Target, a bacterial ArsR family transcriptional regulator (possibly one domain of it): MMSHEGELYRQHVRLSLLRCLVKAADYSLNDSILCDMLRAVRFSVTRDQVRGELYWLAEQGLLRIETYDTITVAVLTERGQDVAIGTASHPGIKRPSAR
Starting nanobody, with both chains numbered sequentially as shown: QVQLVESGGGLVQAGGSLRLSCAASGRTFGIYLMAWFRQAPGKEREFVAAVDWLGFTDYADSVKGRFTISRDNAKNTVFLQMNSLKPEDTAVYYCAALRGFPFYLDEDDFDYWGQGTQVTVSS

Structure prediction before any mutation:
Amino acid sequence: MMSHEGELYRQHVRLSLLRCLVKAADYSLNDSILCDMLRAVRFSVTRDQVRGELYWLAEQGLLRIETYDTITVAVLTERGQDVAIGTASHPGIKRPSAR
Amino acid sequence: QVQLVESGGGLVQAGGSLRLSCAASGRTFGIYLMAWFRQAPGKEREFVAAVDWLGFTDYADSVKGRFTISRDNAKNTVFLQMNSLKPEDTAVYYCAALRGFPFYLDEDDFDYWGQGTQVTVSS
Repeated sequence: MMSHEGELYRQHVRLSLLRCLVKAADYSLNDSILCDMLRAVRFSVTRDQVRGELYWLAEQGLLRIETYDTITVAVLTERGQDVAIGTASHPGIKRPSAR
Repeated sequence: QVQLVESGGGLVQAGGSLRLSCAASGRTFGIYLMAWFRQAPGKEREFVAAVDWLGFTDYADSVKGRFTISRDNAKNTVFLQMNSLKPEDTAVYYCAALRGFPFYLDEDDFDYWGQGTQVTVSS
């Protein structure tokens, strides 16, 4: 996972997280639900890894974090919405349109 | 296990349109990424279009703007609307399904394949 392919994998995880959020009510989901959704399509991720990516995405201004004991809630920003649907790009996130 | 059956192929004049259908049977259709590939005589199978489990689409550059992929989860069906057809679009078109993410959108990513339907575009 330390290779170019490992970085590409993380970019896919990040895109999938944003896309799940853009389809969610109020653009909001918690880390447990997001982990379940990604695992349903065979992403090999743990809840800790999902939470780590959510914090990274928050540092990029693509979502906001609300923390409740053991649960991390992600809320998509407008910039995060634009990246999820492909009207904006980010170098750490897989480009969603035809590429 | 998923079985895929394509239909809607045929002979059409250049500039014309065709709509391909792919009926899926078996397990939960809604969590699969569905795609169309095509293979012209003497060439390798190539990616055409995909629609993921959330409804997001991807297209090969050669068909972008002319082809539209869509899915109807209630009917377990994926479609390919092909407009402004060119002789270069002549190929056997294959429906494919993947439970997972498509790392490179090539044929090695996909688990299930239909038998194909012939599309022939005459000049």

Every complex and every binding outcome described here is a computer prediction from models of target and binder, not a measurement.

### Mutant 1: F56K and R99K

What happens when F56 in CDR2 and R99 in CDR3 of the nanobody both become lysine?

The mutant is predicted to destabilize the complex severely, so the parent sequence stays as it is. In the parent sequence, F56 lies against the target's R19, V22, K23 and I85, while the binder's R99 contacts the target's R42 and hydrogen-bonds to the backbone of A40. The model gives no trustworthy placement for either lysine. F56K probably matters because it brings a positive charge towards R19 and K23, but the two mutations are not tested apart.

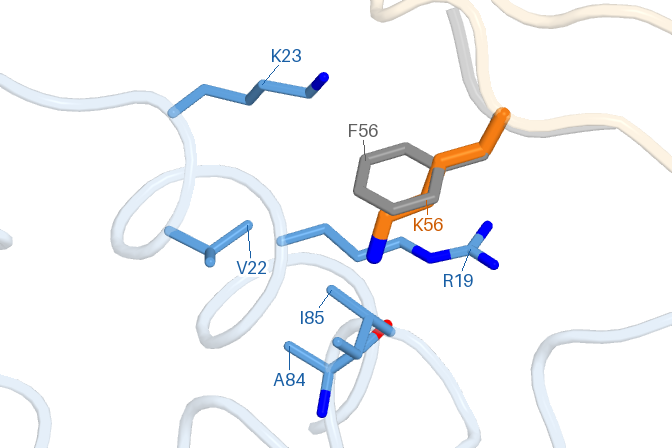
Close-up of F56K laid onto the earlier design's pose, with the old side chain in gray, the new one in orange and the target's R19, V22, K23, A84 and I85 in blue. These views use one predicted model apiece and draw its polar contacts as dashes; a bond that most other predictions lack is treated as absent in the text.

### Mutant 2: F29D and D58E

Suppose F29 in CDR1 becomes aspartate and D58 in CDR2 becomes glutamate. Does the complex gain or lose?

It gains: the pair is predicted to strengthen binding, and both mutations enter the parent sequence. F29 has no lasting contact with the target, whereas D29 forms a salt bridge with the target's R42. D58 rests on A98; E58 instead makes salt bridges with R19 and R95. Elsewhere, the binder's Y32 now meets V41 and F43, and Y104 meets the target's R99, though W53 loses C20. New acid-to-arginine pairing is a likely reason, but the credit cannot be divided between the two mutations.

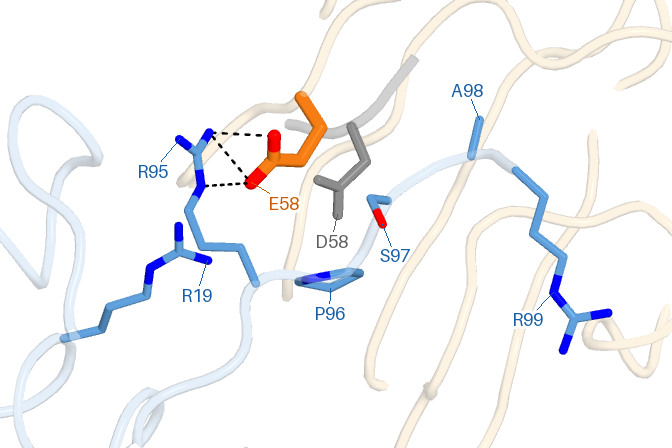
Close-up of D58E, old side chain gray and new one orange, with the target's R19, R95, P96, S97, A98 and R99 in blue.

### Mutant 3: D52H and F103Q

Can D52 in CDR2 become histidine while F103 in CDR3 becomes glutamine?

This mutant is expected to hurt badly, and the parent sequence is kept. D52 forms a salt bridge with the target's R19, but H52 only grazes that residue. F103 rests on L8, a contact Q103 does not replace. The binder's E58 also loses its salt bridges with R19 and R95, and F56 loses I85. New contacts from W53 to C20 and M37 do not rescue the prediction. Losing aspartate's negative charge beside R19 is a plausible cause, though F103Q may contribute.

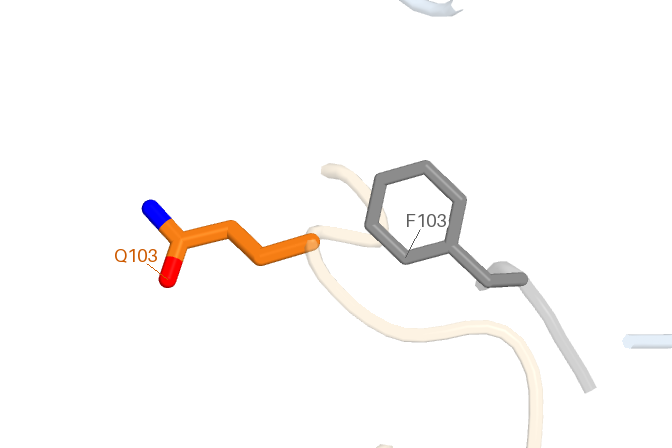
Close-up of F103Q, with the old binder laid onto the new pose and no target residue close enough to be drawn.

### Mutant 4: D29I and G30A

What if two CDR1 neighbours change together, D29 to isoleucine and G30 to alanine?

The modelled interaction stays about the same, so neither mutation is carried forward. D29 gives up its salt bridge with the target's R42, and G30 gives up slight contacts with A40, V41 and R42. Y32 also loses V41 and F43, while P102 loses P96. In return, the side chain of the binder's R99 hydrogen-bonds to the backbone of A40. That new bond may offset part of the loss, which suggests that the D29 salt bridge is helpful at most, not indispensable.

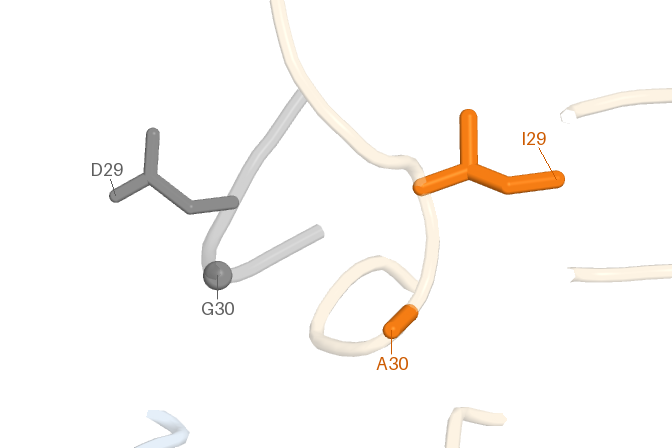
Close-up of G30A and D29I, with the old binder laid onto the new pose and no target residue close enough to be drawn.

### Mutant 5: F56R and F101L

Would arginine serve at position 56 in CDR2 if F101 in CDR3 became leucine at the same time?

No: the mutant is expected to be a much weaker binder, and the parent sequence stands. F56 touches the target's R19, V22, K23 and I85, and F101 touches Y9 and F43. Neither replacement settles into a reliable modelled position, so no new contacts can be described. Arginine's positive charge is probably unwelcome near R19 and K23, but the contribution of F101L remains unresolved.

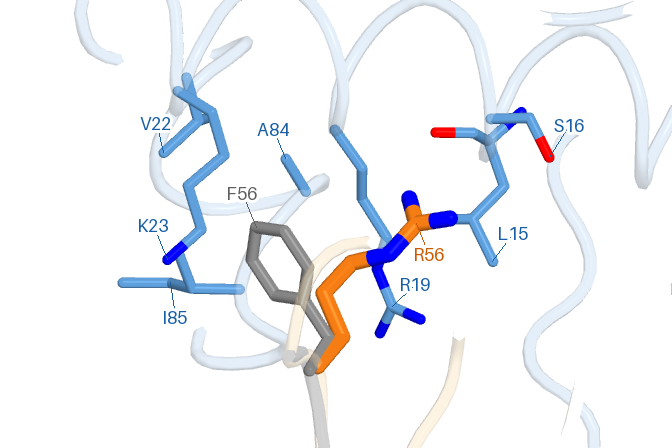
Close-up of F56R laid onto the earlier design's pose, with the target's L15, S16, R19, V22, K23, A84 and I85 drawn.

### Mutant 6: F56D and D106Y

If the target offers R19 and K23 near position 56, does an aspartate there help, with D106 in CDR3 becoming tyrosine?

The modelled interaction gets far weaker, and both mutations are dropped. F56D replaces a large aromatic side chain that also reaches V22 and I85 with a small charged one. D106Y removes an acid that forms a salt bridge with the target's R99. The model places neither new residue with confidence. Opposite charge evidently does not guarantee a good prediction; the lost nonpolar bulk at 56 is one likely reason, the lost acid at 106 another possible one.

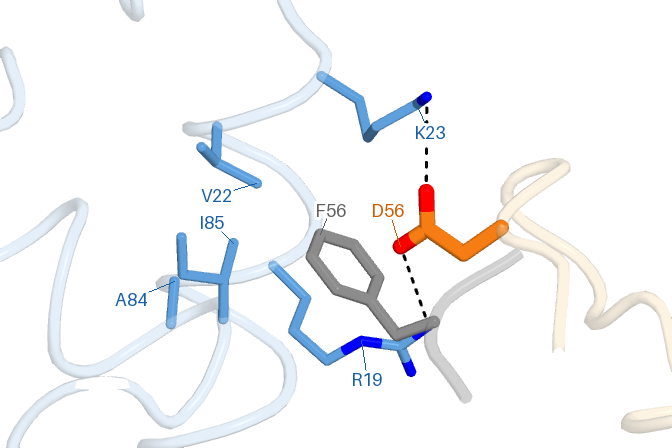
Close-up of F56D, with the target's R19, V22, K23, A84 and I85 drawn.

### Mutant 7: F56Q

Now F56 changes alone. Can uncharged glutamine do its job in CDR2?

It cannot, according to the model: F56Q by itself is predicted to weaken binding drastically, and the parent sequence keeps its phenylalanine. F56 spans R19, V22, K23 and I85 on the target, but Q56 has no dependable modelled placement. With no second mutation to share the blame, this is clean evidence about the position. Glutamine is polar and lacks an aromatic ring, so it is probably a poor match for the nonpolar V22 and I85.

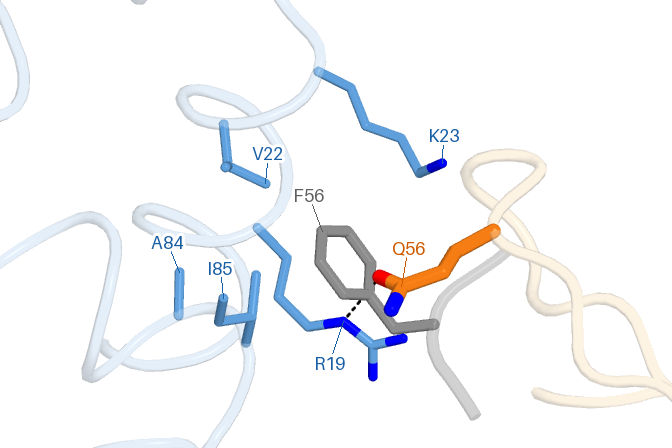
Close-up of F56Q, with the target's R19, V22, K23, A84 and I85 drawn.

### Mutant 8: I31V and F56Y

Tyrosine keeps the aromatic ring. Is it a safe substitute for F56, alongside the modest change of I31 to valine in CDR1?

The mutant is predicted to destabilize the complex strongly, and the parent sequence is unchanged. I31 has only a slight contact with the target's V41, while F56 makes broad contact with R19, V22, K23 and I85. Neither V31 nor Y56 has a pose that can be trusted. Tyrosine's added hydroxyl may be poorly tolerated where F56 sits, although I31V was not tested separately.

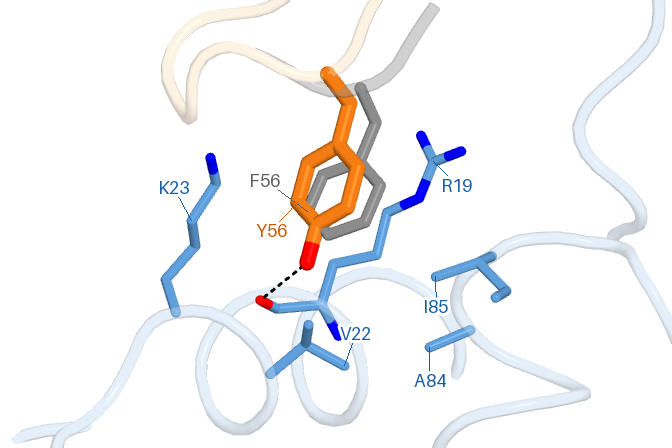
Close-up of F56Y, with the target's R19, V22, K23, A84 and I85 drawn.

### Mutant 9: F101P

What does proline do in place of F101 in CDR3?

This single mutation is expected to help, and P101 joins the parent sequence. F101 lies against the target's Y9 and F43; P101 keeps both contacts and adds R42. Because nothing else changes, the predicted gain belongs to F101P. Proline is smaller than phenylalanine and restricts the backbone, so a stiffer loop that still offers a nonpolar surface is a reasonable explanation, though the contacts alone cannot prove it.

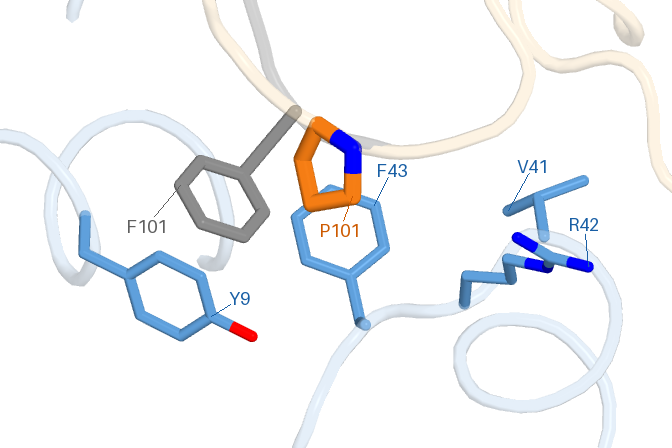
Close-up of F101P, with the target's Y9, V41, R42 and F43 drawn.

### Mutant 10: L54Y and L105V

Could L54 in CDR2 grow into tyrosine while L105 in CDR3 shrinks to valine?

The pair is predicted to weaken binding greatly, so the parent sequence keeps both leucines. L54 touches the target's R19 and C20. L105 rests on P96 and S97, and its backbone hydrogen-bonds to the backbone of S97. The new side chains have no reliable modelled positions. Tyrosine is bulkier and more polar than leucine, which may not suit the space by C20, but L105V could also be involved.

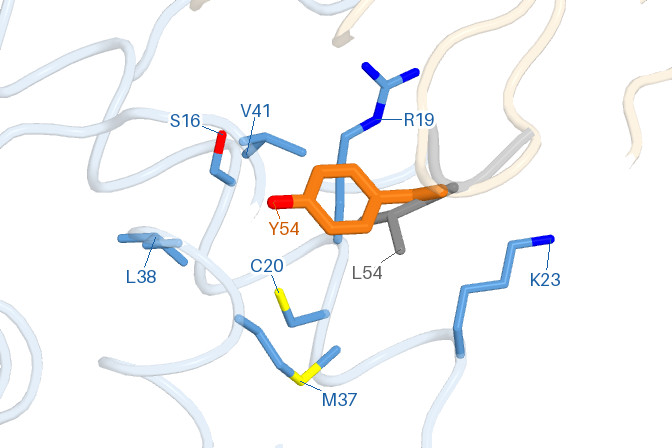
Close-up of L54Y, with the target's S16, R19, C20, K23, M37, L38 and V41 drawn.

### Mutant 11: R99N and G100L

In CDR3, R99 sits close to the target's R42, like charge near like charge. Does asparagine there, with leucine at G100, improve matters?

The modelled interaction gets plainly weaker, and the parent sequence remains. R99 lies against the target's R42, whereas N99 makes only slight contact with V41 and R42. G100 and L100 both touch the target only lightly. W53 gains C20 and M37, but E58 loses R95, F103 loses Y9, and the side chain of D106 loses its hydrogen bond to the backbone of the target's R99. Asparagine may simply be too short to replace arginine's contact, though the added bulk of L100 is not ruled out.

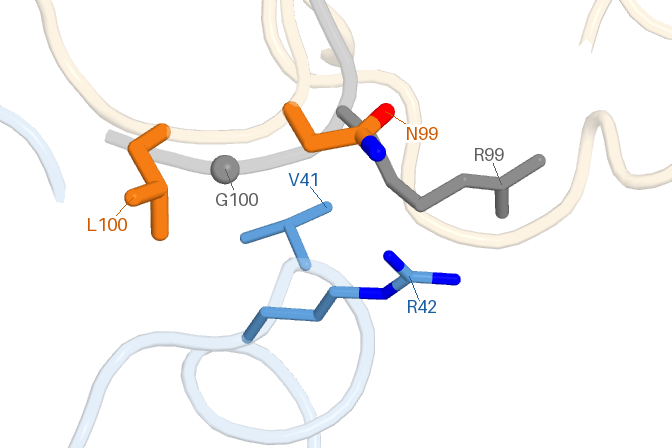
Close-up of R99N and G100L, with the target's V41 and R42 drawn.

### Mutant 12: L54Y and Y104I

How does tyrosine at position 54 in CDR2 fare when Y104 in CDR3 becomes isoleucine?

Poorly: this is expected to be a far weaker binder, and neither mutation is kept. L54 contacts the target's R19 and C20, while Y104 contacts L8 and the target's R99. The model cannot place either replacement convincingly. Tyrosine's extra size at position 54 remains a possible problem, but Y104I also removes an aromatic ring from the interface, so the loss cannot be assigned.

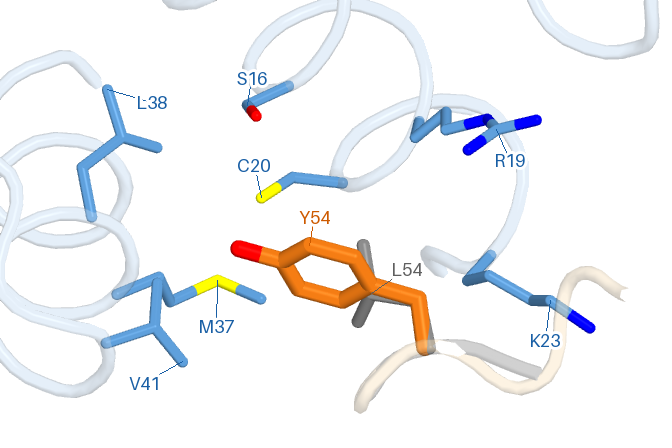
Close-up of L54Y, with the target's S16, R19, C20, K23, M37, L38 and V41 drawn.

### Mutant 13: L33A and R99Q

What if the binder's R99 becomes glutamine, and L33 in CDR1 becomes alanine?

The mutant is predicted to stabilize the complex, and both mutations enter the parent sequence. Neither L33 nor A33 has a lasting target contact. Q99 still rests on the target's R42, but without the like charge that R99 brought. The binder's pose shifts: D29 gains a salt bridge with R42 and Y32 gains a hydrogen bond to H12, while F56 loses I85 and E58 loses contact with R19 and R95. Relief of the charge clash is a likely benefit, but L33A may play a part.

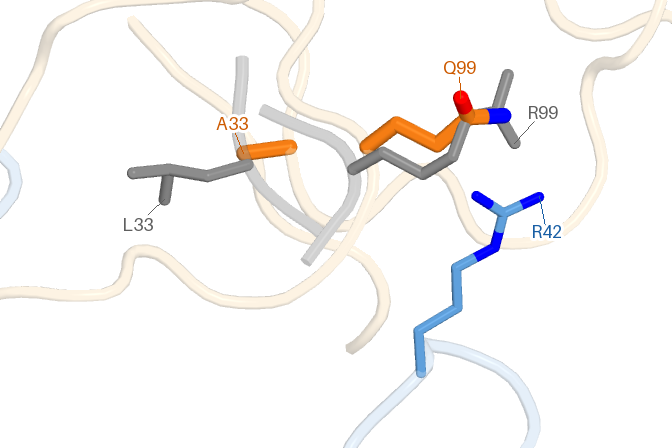
Close-up of R99Q and L33A, with the target's R42 drawn.

### Mutant 14: F103L

Does it matter if F103 in CDR3 becomes leucine?

Hardly at all: the predicted binding is about level with that of the parent sequence, which keeps F103. Neither the phenylalanine nor the leucine holds a lasting contact with the target in this pose. With no interaction to lose, one large nonpolar residue can probably stand in for another.

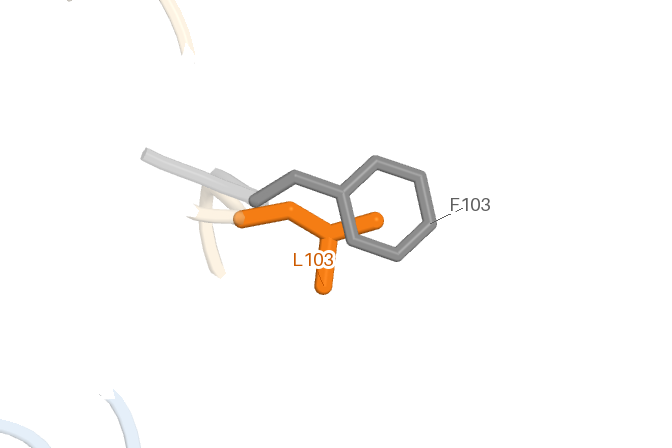
Close-up of F103L, with no target residue close enough to be drawn.

### Mutant 15: F56L and D108G

Leucine is nonpolar, like phenylalanine. Is it enough at position 56, with D108 in CDR3 becoming glycine?

The mutant is predicted to destabilize the complex severely, and the parent sequence is retained. Yet L56 touches the same target residues as F56: R19, V22 and K23. D108 only grazes the target's R99, and G108 loses even that. Y32 loses its hydrogen bond and its wider contact with H12. Leucine's smaller, non-aromatic side chain may fill the site less well, but the contact list does not fully explain so large a drop.

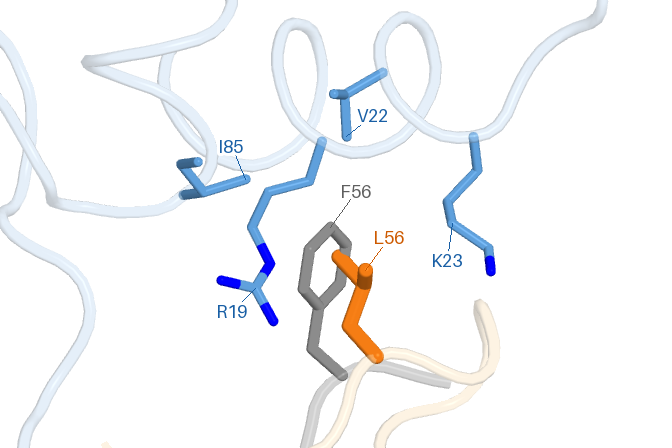
Close-up of F56L, with the target's R19, V22, K23 and I85 drawn.

### Mutant 16: P101L

Is any compact nonpolar residue good enough at position 101 in CDR3, or is proline special?

P101L, made alone, is expected to hurt badly, so the parent sequence keeps its proline. P101 lies against the target's R42 and F43; L101 trades R42 for Y9 and keeps F43. That exchange looks too small to account for the predicted loss. Leucine leaves the backbone freer than proline does, so loop stiffness may be what counts here.

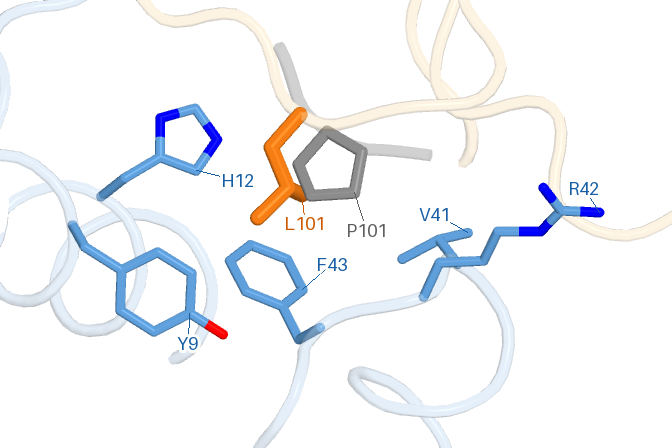
Close-up of P101L, with the target's Y9, H12, V41, R42 and F43 drawn.

### Mutant 17: A50Y and L54Y

Can CDR2 take two tyrosines, one at A50 and one at L54?

The modelled interaction gets far weaker, and the parent sequence stays put. A50 has only a slight contact with the target's A98, and L54 rests on R19 and C20. Neither tyrosine receives a confident placement. Replacing two smaller residues with bulky ones probably crowds this part of the interface, but the result does not show which tyrosine does more harm.

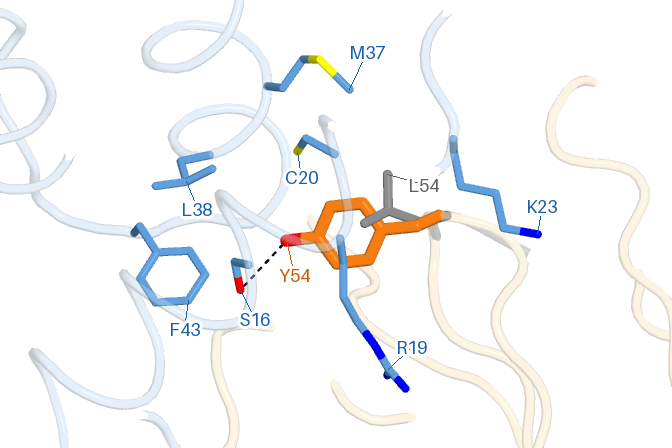
Close-up of L54Y, with the target's S16, R19, C20, K23, M37, L38 and F43 drawn.

### Mutant 18: E58R

What follows from reversing the charge at E58 in CDR2?

Surprisingly little: the modelled interaction is essentially unchanged, and E58 remains in the parent sequence. The side chain of E58 hydrogen-bonds to the backbone of the target's A98 and also rests on that residue. R58 gives this up and lies against the target's R99 instead. One modest contact seems to replace another, which suggests that the position does not depend on negative charge in this pose.

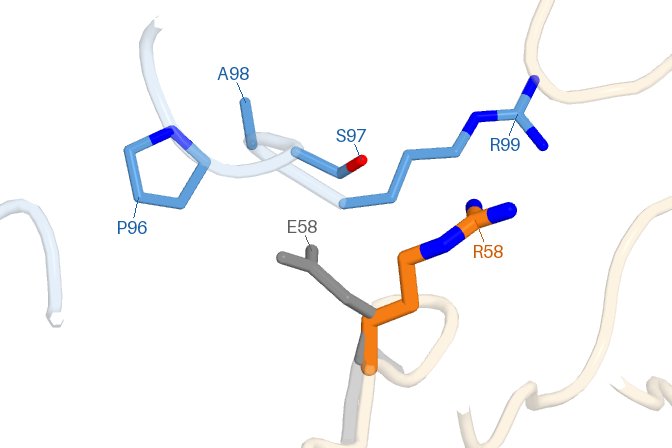
Close-up of E58R, with the target's P96, S97, A98 and R99 drawn.

### Mutant 19: Y32F and F56W

Would a larger aromatic at position 56 reach further, while Y32 in CDR1 loses its hydroxyl as phenylalanine?

W56 does reach further, but the mutant is predicted to weaken binding severely, and the parent sequence is kept. W56 touches R19, V22 and K23 as F56 does, and adds I85. F32 still meets V41 and F43 but loses the hydrogen bond and the wider contact with H12. The salt bridge between the binder's D52 and the target's R19 disappears too. Tryptophan may be too large for its neighbours, although Y32F could share responsibility.

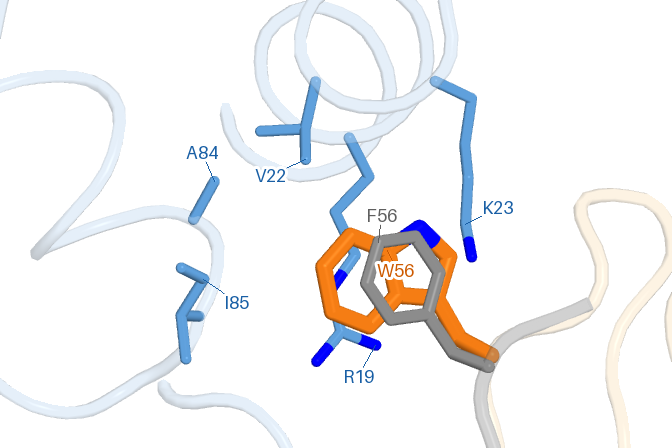
Close-up of F56W, with the target's R19, V22, K23, A84 and I85 drawn.

### The best design

The strongest predicted binder is the parent sequence established by mutant 13. It carries F29D, L33A, D58E, R99Q and F101P, and its modelled interaction is far stronger than that of the starting nanobody.

Final nanobody: QVQLVESGGGLVQAGGSLRLSCAASGRTDGIYAMAWFRQAPGKEREFVAAVDWLGFTEYADSVKGRFTISRDNAKNTVFLQMNSLKPEDTAVYYCAALQGPPFYLDEDDFDYWGQGTQVTVSS

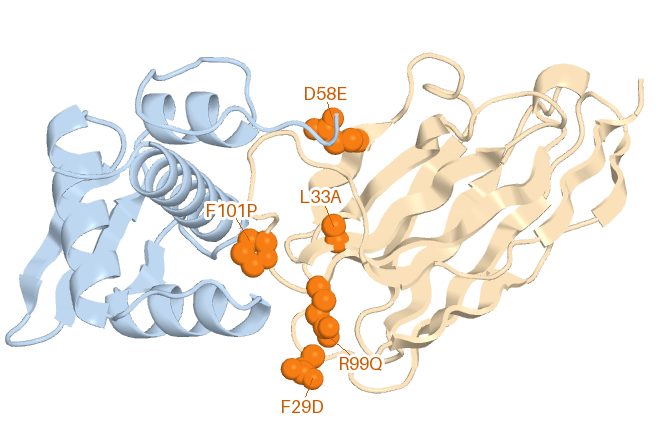
The whole final complex, with the target in pale blue, the binder in pale orange and the side chains that differ from the start shown as orange spheres.

### What this target wants from a binder

The predictions favor a CDR2 anchored by phenylalanine at position 56, against the target's R19, V22 and K23. Glutamine fails there on its own. Lysine, arginine, aspartate, tyrosine, leucine and tryptophan all appear in mutants that fare far worse, though each has a partner mutation. The safest reading is to leave F56 alone.

Nearby, L54 suits R19 and C20. Tyrosine is best avoided there, with the caution that it is never tested by itself. An acid at position 52 can pair with R19, and the one mutant that removes it directly does badly, again with a second mutation present. Position 58 is more forgiving: glutamate and arginine come out level in the final pose.

In CDR3, proline at position 101 is clearly favored over both phenylalanine and leucine, each compared by a single mutation. At position 99, an uncharged side chain long enough to rest on the target's R42 looks promising: glutamine appears in an improved mutant, asparagine and lysine in weaker ones, all in pairs. Position 103 accepts phenylalanine or leucine equally.

In CDR1, Y32 offers both an aromatic ring for V41 and F43 and a hydrogen bond to H12, so keeping it is sensible. D29 can pair with R42, but an earlier parent sequence does about as well without it. Overall, the predictions favor a well-fitted nonpolar core, with acids near the target's arginines as support. They warn against assuming that added charge or size, or even an extra contact, will improve binding.